The starting design is a nanobody, modelled against an ArsR family transcriptional regulator from Thermovirga.

Target sequence: MICYNDNKNYERKVEILKAMAHPVRLAILEKLRAGDMCACVIADMFESDRTTVSKHLAILKKAGLVDDIKEGRNIIYHLKMPCILDVMPCIEKVINQERERKCCSSGSE

Starting nanobody: QVQLQESGGGLVQAGGSLRLSCAASGSISSKDIMGWYRQAPGKQREFVAISYKDYRYYAGSVKGRFTISRDNAKNTVYLQMNSLEPEDTAVYYCNVYKDPPLYWGQGTQVTVSA

A model of the two together, with the target as the first chain:
């Protein structure tokens, strides 16, 4: 039996979106757009302990959003699909429209 | 708002060296992430190097040949490129991540001839 569409993949889509749905995890993804880095560097940026950051990275890795690259004794994290963040400008437009709803209450697209 | 100006690109023969500079128009601290990416014709933009405080990391294809450095007093990041190969031919972009946004320069062309 040939199927041109995957079976229902909404569960998988939701799993990925749920992994992103946290302020710290969104910020981690955005920082990894700047380049690959270890958990220690990420933890330093958040002024958070490495264990807390590692738990967030594990969630992102399980969802397939980040990869770990072994370089000697260090584990370097890599954002696998930077395009996943292309939705952020659209989300920002929604947020801006809410702030400016007076200006956009009539006729704006 | 940060504007980035790359310089130092040009034509060089294989085995040669170039030093790229990227000056930022705004204040840059050691807590800002600065880095280099490159894009060859018909290819996606690819990671080259990153600097954050004392942390530096390089793509495998350039490790040992390229060195990123920064002068925070001058709001400038550098990329020393040694042992250049024709495969290093690309437009080189610097970036700065300032929690957010991520700012990009307009790029500087590096051409390595055989």
């Amino acid at each position: 039996m040939i199927c041109y569409n995957d079976n229902k993949n909404y569960e998988r889509k939701v799993e990925i979106l749920k992994a992103m749905a946290h302020p710290v995890r969104l910020a981690i993804l955005e920082k990894l757009r700047a380049g690959d880095m270890c958990a220690c560097v990420i933890a330093d940026m958040f002024e958070s302990d490495r264990t807390t950051v590692s738990k967030h990275l594990a969630i992102l890795k399980k969802a397939g959003l980040v990869d770990d690259i072994k370089e000697g004794r260090n584990i370097i994290y890599h954002l696998k699909m930077p395009c996943i963040l292309d939705v952020m400008p659209c989300i920002e437009k929604v947020i801006n429209q809410e702030r400016e709803r007076k200006c956009c209450s009539s006729g704006s697209e | 708002q940060v504007q980035l100006q790359e310089s130092g690109g040009g034509l060089v023969q294989a085995g040669g060296s170039l030093r790229l500079s990227c000056a930022a128009s705004g204040s840059i601290s050691s807590k800002d992430i600065m880095g280099w990416y490159r894009q060859a014709p018909g290819k996606q933009r690819e990671f080259v190097a990153i600097s954050y405080k004392d942390y530096r990391y390089y793509a495998g294809s350039v490790k040992g040949r390229f060195t990123i450095s920064r002068d925070n007093a001058k709001n400038t990041v550098y990329l020393q490129m040694n042992s250049l190969e024709p495969e290093d031919t690309a437009v080189y972009y610097c970036n700065v991540y300032k929690d957010p946004p991520l700012y990009w320069g307009q790029g500087t062309q590096v051409t390595v001839s055989a």

Residues are numbered sequentially along each chain, with no antibody numbering scheme. Every structure and binding effect here is computed, however plausible it looks, and none is measured.

The nanobody sits across the end of a target helix (Glu30 to Ala34), the loop that follows (Gly35 to Cys38), and a second helix bearing Val41, Asp44 and Met45. CDR3 meets the first helix, and Ile33 of CDR1 rests between the two. Framework residues Tyr37 and Phe47 cover the entry to the loop. CDR2 runs from the second helix over the loop to the target's strand residues Glu71 and Ile76. This design is our first baseline.

## Design 1: Ile50Leu

The predicted effect of Ile50Leu is neutral for binding. The binder's Ile50, in CDR2, lies against the target's Gly35, and leucine does the same. Glycine leaves the loop backbone open to a neighbouring side chain, and either aliphatic shape seems able to cover it. The baseline keeps isoleucine.

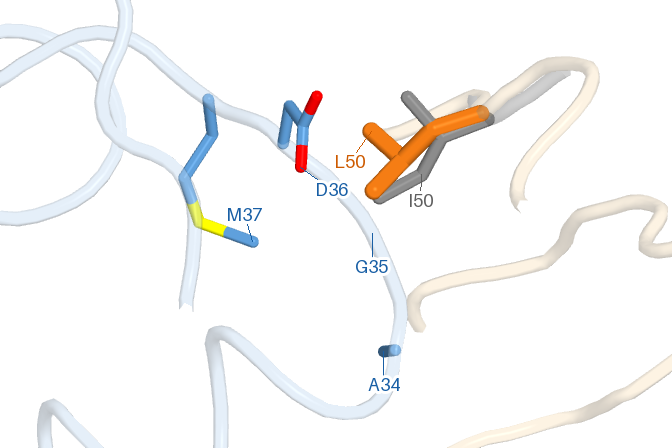
Ile50Leu beside target residues Ala34 to Met37, with the old side chain gray, the new one orange and the target's residues blue. Only one of the repeated predictions is pictured each time, with dashes for its possible hydrogen bonds; only those that persist from model to model count as bonds in the text.

## Design 2: Asn95Val

Asn95Val is a predicted gain for binding. This residue, at the base of CDR3, only grazes the target's Ala34 before and after, so the contacts offer no explanation. Valine favors extended backbone and may steady the foot of the loop, but that is an inference. Val95 joins the baseline.

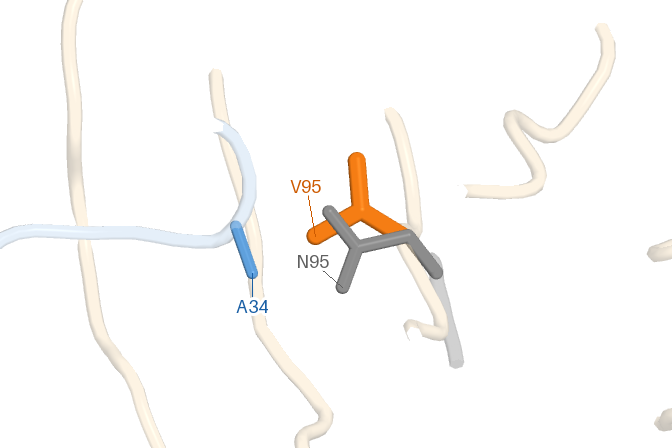
Asn95Val with the target's Ala34.

## Design 3: Tyr57Gln

Here we examine Tyr57Gln, and modelled binding is enhanced. In CDR2, Tyr57 lies against the target's Asp36, Glu71 and Ile76 and hydrogen-bonds to Glu71. Glutamine keeps that bond and still reaches Asp36 and Ile76, giving up the ring's packing against Glu71.

Nearby, the binder's Ile50 picks up the target's Met37, and its Tyr55 gains a hydrogen bond to the backbone of Cys38. The slimmer side chain may let CDR2 settle differently on the target loop in this background. Gln57 is carried forward.

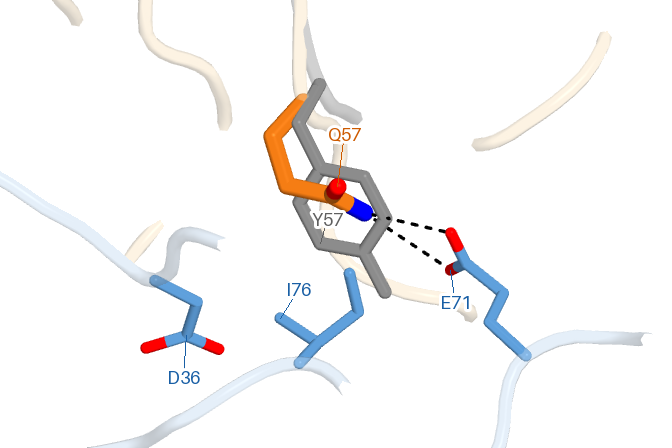
Tyr57Gln with the target's Asp36, Glu71 and Ile76.

## Design 4: Ile33Asn

Ile33Asn should come out far behind the baseline. The binder's Ile33 fits against Ala34 and Met45, a nonpolar patch formed by both target helices. With asparagine there is no reliable placement of the nanobody, so we have no new contacts to read. Presumably an amide is costly to bury where it has no polar partner. Ile33 stays.

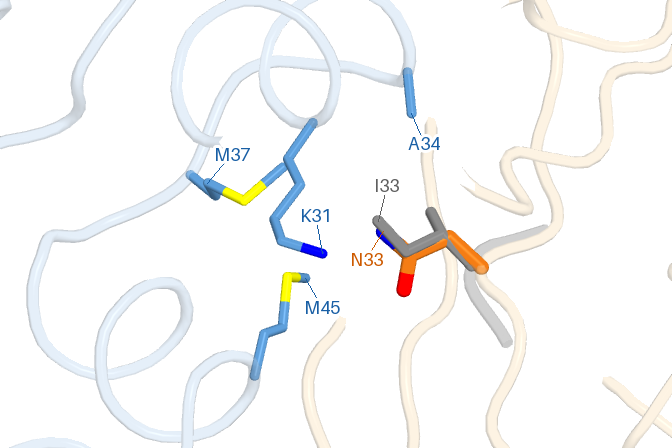
Ile33Asn laid onto the earlier design's pose, with the target's Lys31, Ala34, Met37 and Met45.

## Design 5: Pro100Gly

With Pro100Gly, predicted affinity stays about where it is. Pro100 in CDR3 just brushes the target's Glu30, and glycine makes no lasting contact. The neighbouring Asp99 also loses its salt bridge to the target's Lys31, perhaps because the loop is more flexible. Since the outcome hardly moves, that bridge appears dispensable here. The baseline is unchanged.

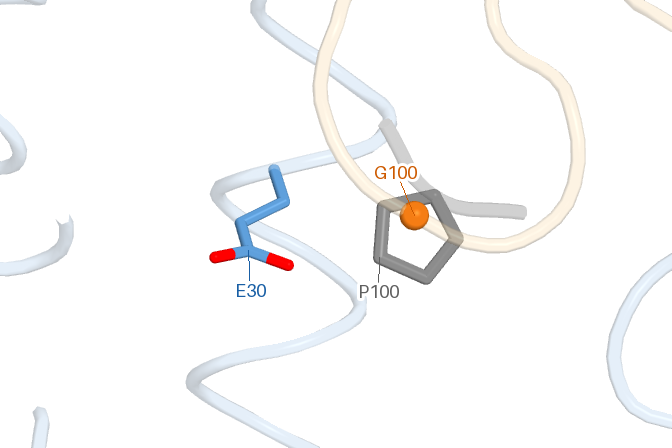
Pro100Gly with the target's Glu30.

## Design 6: Ile50Lys and Tyr58Phe

Together, Ile50Lys and Tyr58Phe have a strongly unfavorable predicted effect, and the complex no longer takes a dependable pose. In the baseline, Ile50 covers the target's Gly35 and Met37, while Tyr58, also in CDR2, scarcely reaches Glu71. Putting a charge into a covered, nonpolar contact looks more disruptive than removing a peripheral hydroxyl, but the two mutations are not tested separately. Neither is kept.

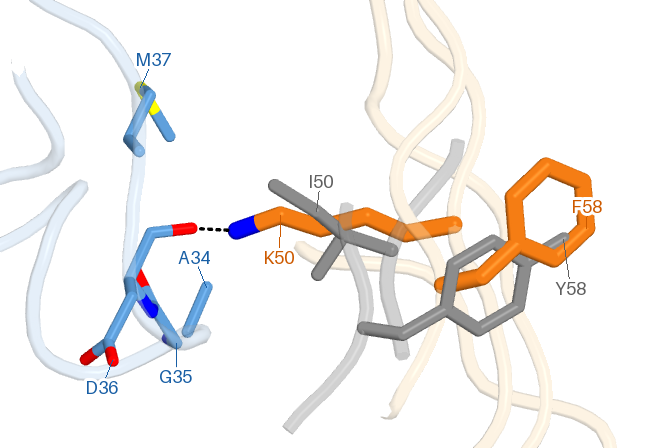
Ile50Lys and Tyr58Phe, with target residues Ala34 to Met37.

## Design 7: Lys53Arg

Lys53Arg is binding-neutral in the model. Both side chains reach from CDR2 to form a salt bridge with the target's Asp44. Each supplies a positive charge on a long, flexible arm, and the exact shape of the charged group seems to matter little. The baseline keeps lysine.

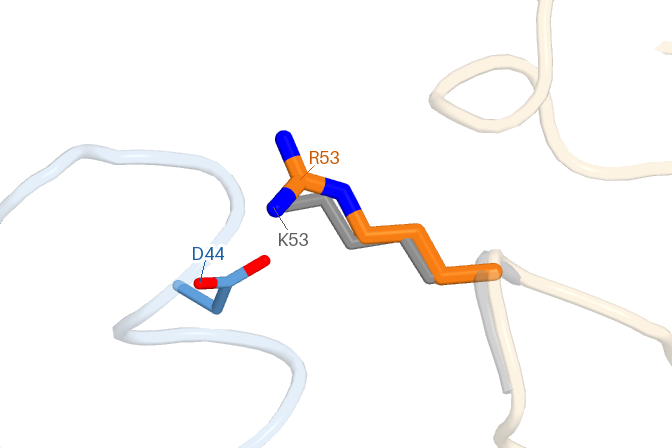
Lys53Arg with the target's Asp44.

## Design 8: Ile50Leu and Tyr58Ala

Next we examine Ile50Leu with Tyr58Ala, and predicted binding is enhanced. Leu50 still lies on the target's Gly35 but loses isoleucine's contact with Met37. Ala58, like the tyrosine before it, is only marginally in touch with Glu71. Nothing in these contacts accounts for the gain.

Ile50Leu alone was neutral, which hints at a role for removing the ring at 58. That was in an earlier background, though, so the credit stays with the pair. Both enter the baseline.

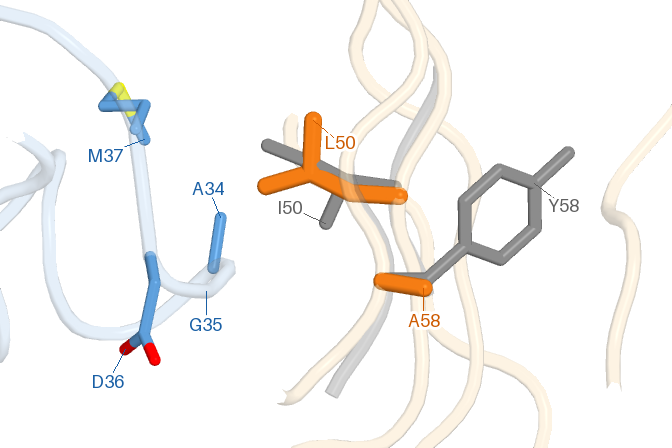
Ile50Leu and Tyr58Ala, with target residues Ala34 to Met37.

## Design 9: Tyr55Arg

Tyr55Arg is expected to fall behind the baseline. Tyr55, in CDR2, spreads over the target's Met37, Cys38 and Val41 and hydrogen-bonds to the Cys38 backbone. Arginine keeps only the Val41 contact and forms a salt bridge with Asp44.

The rest of the interface shifts too. The binder's Tyr52 loses its contact with Val41 and its bond to Asp44, and Gln57 loses its bond to Glu71 while picking up Met37. New hydrogen bonds link the binder's Tyr37 to the target's Gly35 backbone and the binder's Gly60 backbone to Glu71. These gains apparently cannot replace a ring seated on the loop, and Asp44 already had partners. Tyr55 stays.

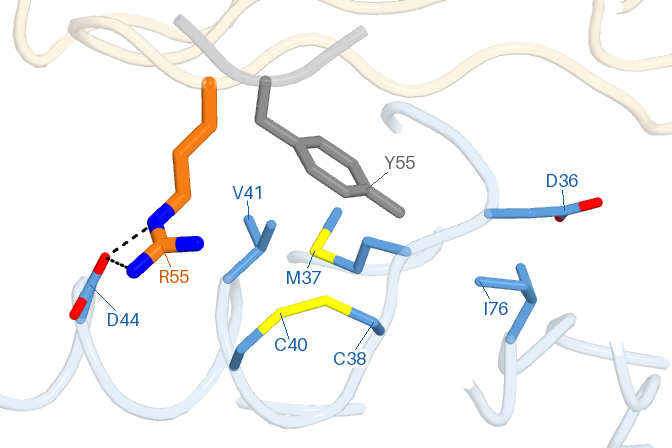
Tyr55Arg with the target's Asp36, Met37, Cys38, Cys40, Val41, Asp44 and Ile76.

## Design 10: Ser30Asp, Tyr97Asp and Pro101Ser

With Ser30Asp, Tyr97Asp and Pro101Ser, predicted affinity increases. Binder positions 30, in CDR1, and 101, in CDR3, have no persistent contact with the target before or after. The visible change is in CDR3, where Tyr97 lay against the target's Glu30, Lys31, Ala34 and Met45, and Asp97 instead forms a salt bridge with Lys31.

Pairing a carboxylate with that lysine is a reasonable explanation, but the other two mutations could act through loop shape or overall charge. All three are carried forward.

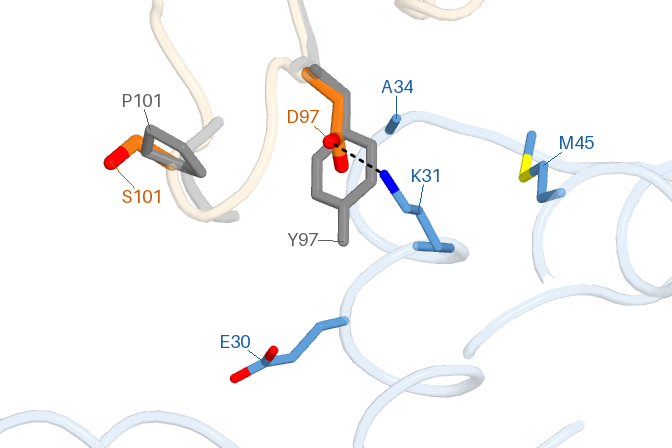
Tyr97Asp and Pro101Ser, with the target's Glu30, Lys31, Ala34 and Met45.

## Design 11: Ile33Phe, Asp99Glu and Leu102Val

The predicted effect of Ile33Phe, Asp99Glu and Leu102Val is strongly unfavorable. Phe33 keeps the contacts with the target's Ala34 and Met45 and adds Lys31, Met37 and Val41. Glu99 preserves the salt bridge to Lys31 and also leans against that side chain. Val102, in CDR3, falls short of Arg33 and Ala34, both of which leucine reached.

Touching more residues need not mean fitting better. The ring may crowd the space between the helices, the shorter valine may leave a gap, or both. The baseline takes none of the three.

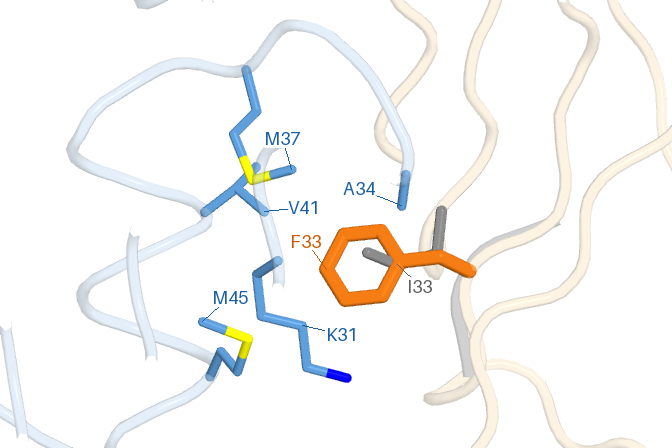
Ile33Phe with the target's Lys31, Ala34, Met37, Val41 and Met45.

## Design 12: Leu50Pro

Leu50Pro is a large predicted loss for binding. Proline gives up leucine's contact with the target's Gly35 and only skims Asp36. The binder's Gln57 comes away from Ile76, although Ile33 gains a contact with Lys31. Proline has little reach and no backbone NH, so it probably both uncovers the target loop and distorts the strand leading into CDR2. Leu50 stays.

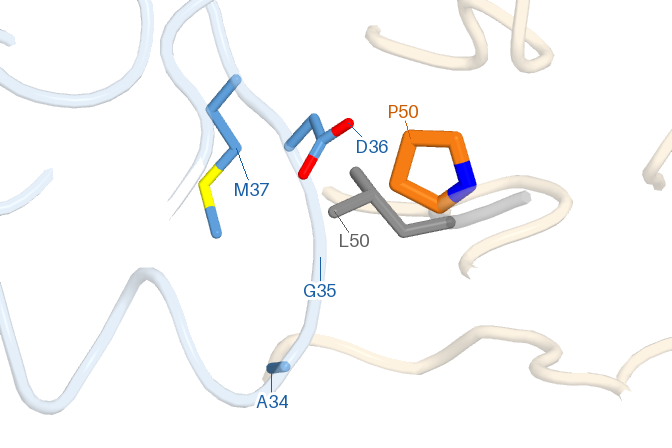
Leu50Pro with target residues Ala34 to Met37.

## Design 13: Tyr52Asp

Here the mutation is Tyr52Asp, and modelled binding is sharply diminished. Tyr52 in CDR2 lies along the target's second helix, against Val41, Asp44 and Met45, and hydrogen-bonds to Asp44. The aspartate variant cannot be placed with any certainty. It removes the ring from a largely nonpolar surface and would put a negative charge near Asp44, and either could be responsible. The baseline is unchanged.

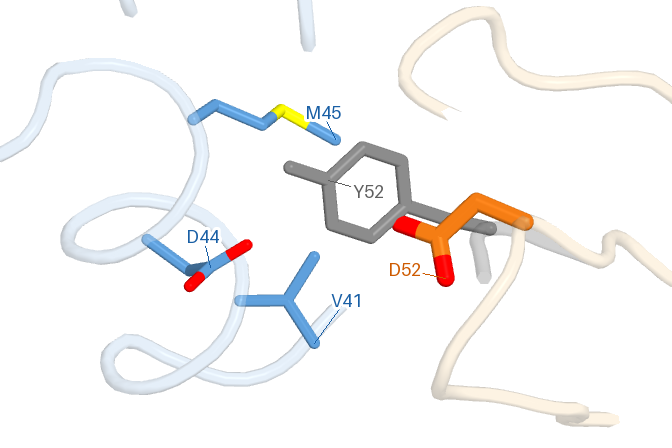
Tyr52Asp laid onto the earlier design's pose, with the target's Val41, Asp44 and Met45.

## Design 14: Tyr52Phe

Tyr52Phe should come out behind the baseline. The ring still rests on the target's Val41 and Met45, but the contact and hydrogen bond with Asp44 are gone. Since only the hydroxyl is removed, that bond very likely contributes. The predicted loss is smaller than with aspartate, suggesting that the ring is useful in its own right. Tyr52 stays.

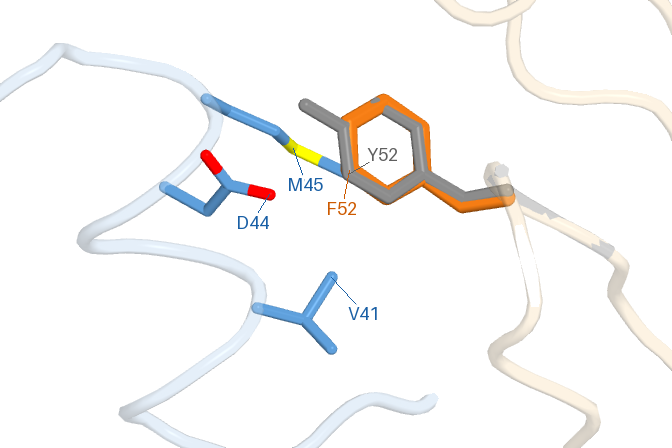
Tyr52Phe with the target's Val41, Asp44 and Met45.

## Design 15: Leu50Thr, Gln57Tyr and Asp99Glu

With Leu50Thr, Gln57Tyr and Asp99Glu, affinity will probably stay put in the model. Thr50 still covers the target's Gly35 and adds a hydrogen bond to the Ala34 backbone. Tyr57 regains its packing against Asp36 and Glu71, keeping the Ile76 contact and the bond to Glu71. Glu99 maintains the salt bridge to Lys31.

Elsewhere, the binder's Ile33 gains Lys31 and Met37, and Tyr55 moves its hydrogen bond from the Cys38 backbone to that of Asp36. The binder's Tyr37 loses its packing against Ala34 and Gly35. Gains and losses may cancel, so we cannot call any one mutation neutral. The baseline stands.

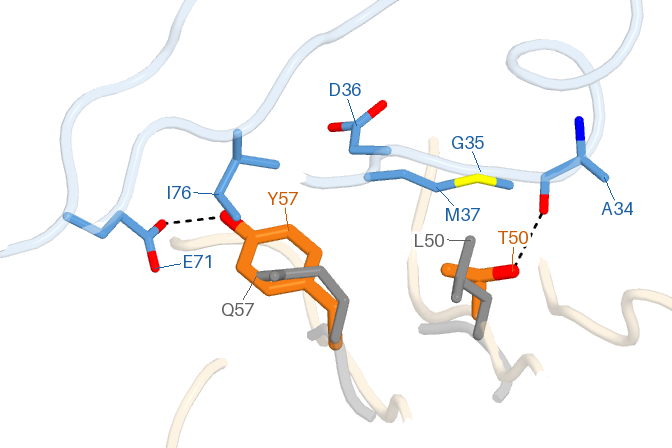
Gln57Tyr and Leu50Thr, with target residues Ala34 to Met37, Glu71 and Ile76.

## Design 16: Tyr55Glu and Val95Leu

The predicted effect of Tyr55Glu with Val95Leu is strongly unfavorable, and no trustworthy pose emerges. Glutamate removes the ring covering the target's Met37, Cys38 and Val41 and brings negative charge to a region flanked by Asp36 and Asp44. Val95 only grazed Ala34, though a larger leucine could disturb the base of CDR3. The result with arginine makes position 55 the likelier cause, without proving it. Neither mutation is kept.

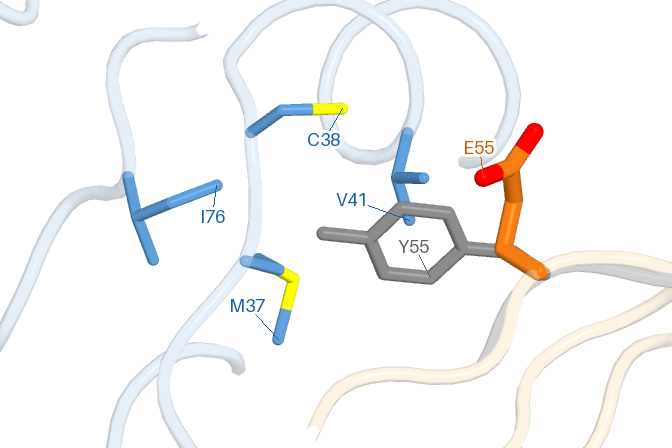
Tyr55Glu laid onto the earlier design's pose, with the target's Met37, Cys38, Val41 and Ile76.

## The resulting nanobody

Design 10 is the best overall. It carries Ser30Asp, Ile50Leu, Tyr57Gln, Tyr58Ala, Asn95Val, Tyr97Asp and Pro101Ser. Its predicted binding is far better than that of the starting design, and its interface is modelled with confidence.

Final sequence: QVQLQESGGGLVQAGGSLRLSCAASGSISDKDIMGWYRQAPGKQREFVALSYKDYRQAAGSVKGRFTISRDNAKNTVYLQMNSLEPEDTAVYYCVVDKDPSLYWGQGTQVTVSA

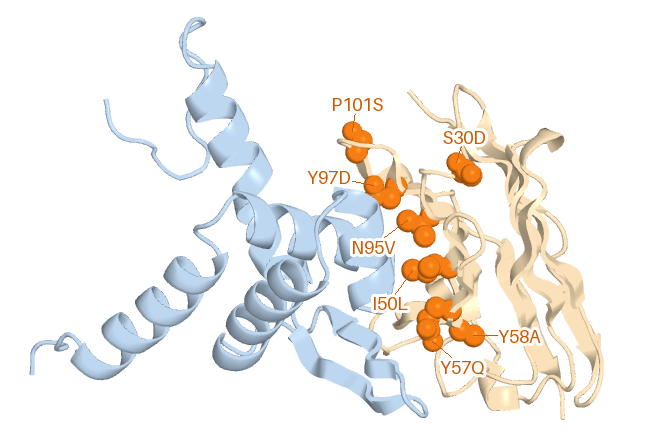
The whole final complex, with the target pale blue, the binder pale orange and the side chains that differ from the start as orange spheres.

## What this target wants

The predictions favor a nonpolar centre with well-placed polar bonds. On the binder, that means isoleucine at 33 against the target's Ala34 and Met45, and leucine or isoleucine at 50 over Gly35, with threonine tolerated in one combination. Tyr52 and Tyr55 each do two jobs, covering nonpolar surface while hydrogen-bonding to Asp44 and the target loop's backbone, respectively. The binder's Tyr37, Phe47 and Leu102 complete the cover from the target's Arg33 to Asp36, though none is varied alone.

Around this centre, the favored designs match the target's charges. They offer lysine or arginine at 53 for Asp44, acidic residues at 97 and 99 for Lys31, and Lys63 plus a hydrogen-bond donor at 57 for Glu71. Glutamine beats tyrosine at 57 in the one direct comparison. Val95 is also favored, and Ala58 alongside Leu50, for reasons the contacts do not reveal.

The predictions argue against asparagine at 33, proline at 50, removing the hydroxyl at 52, and charged replacements at 52 or 55. Lysine at 50, phenylalanine at 33 and valine at 102 are suspect too, although each appears only alongside other mutations.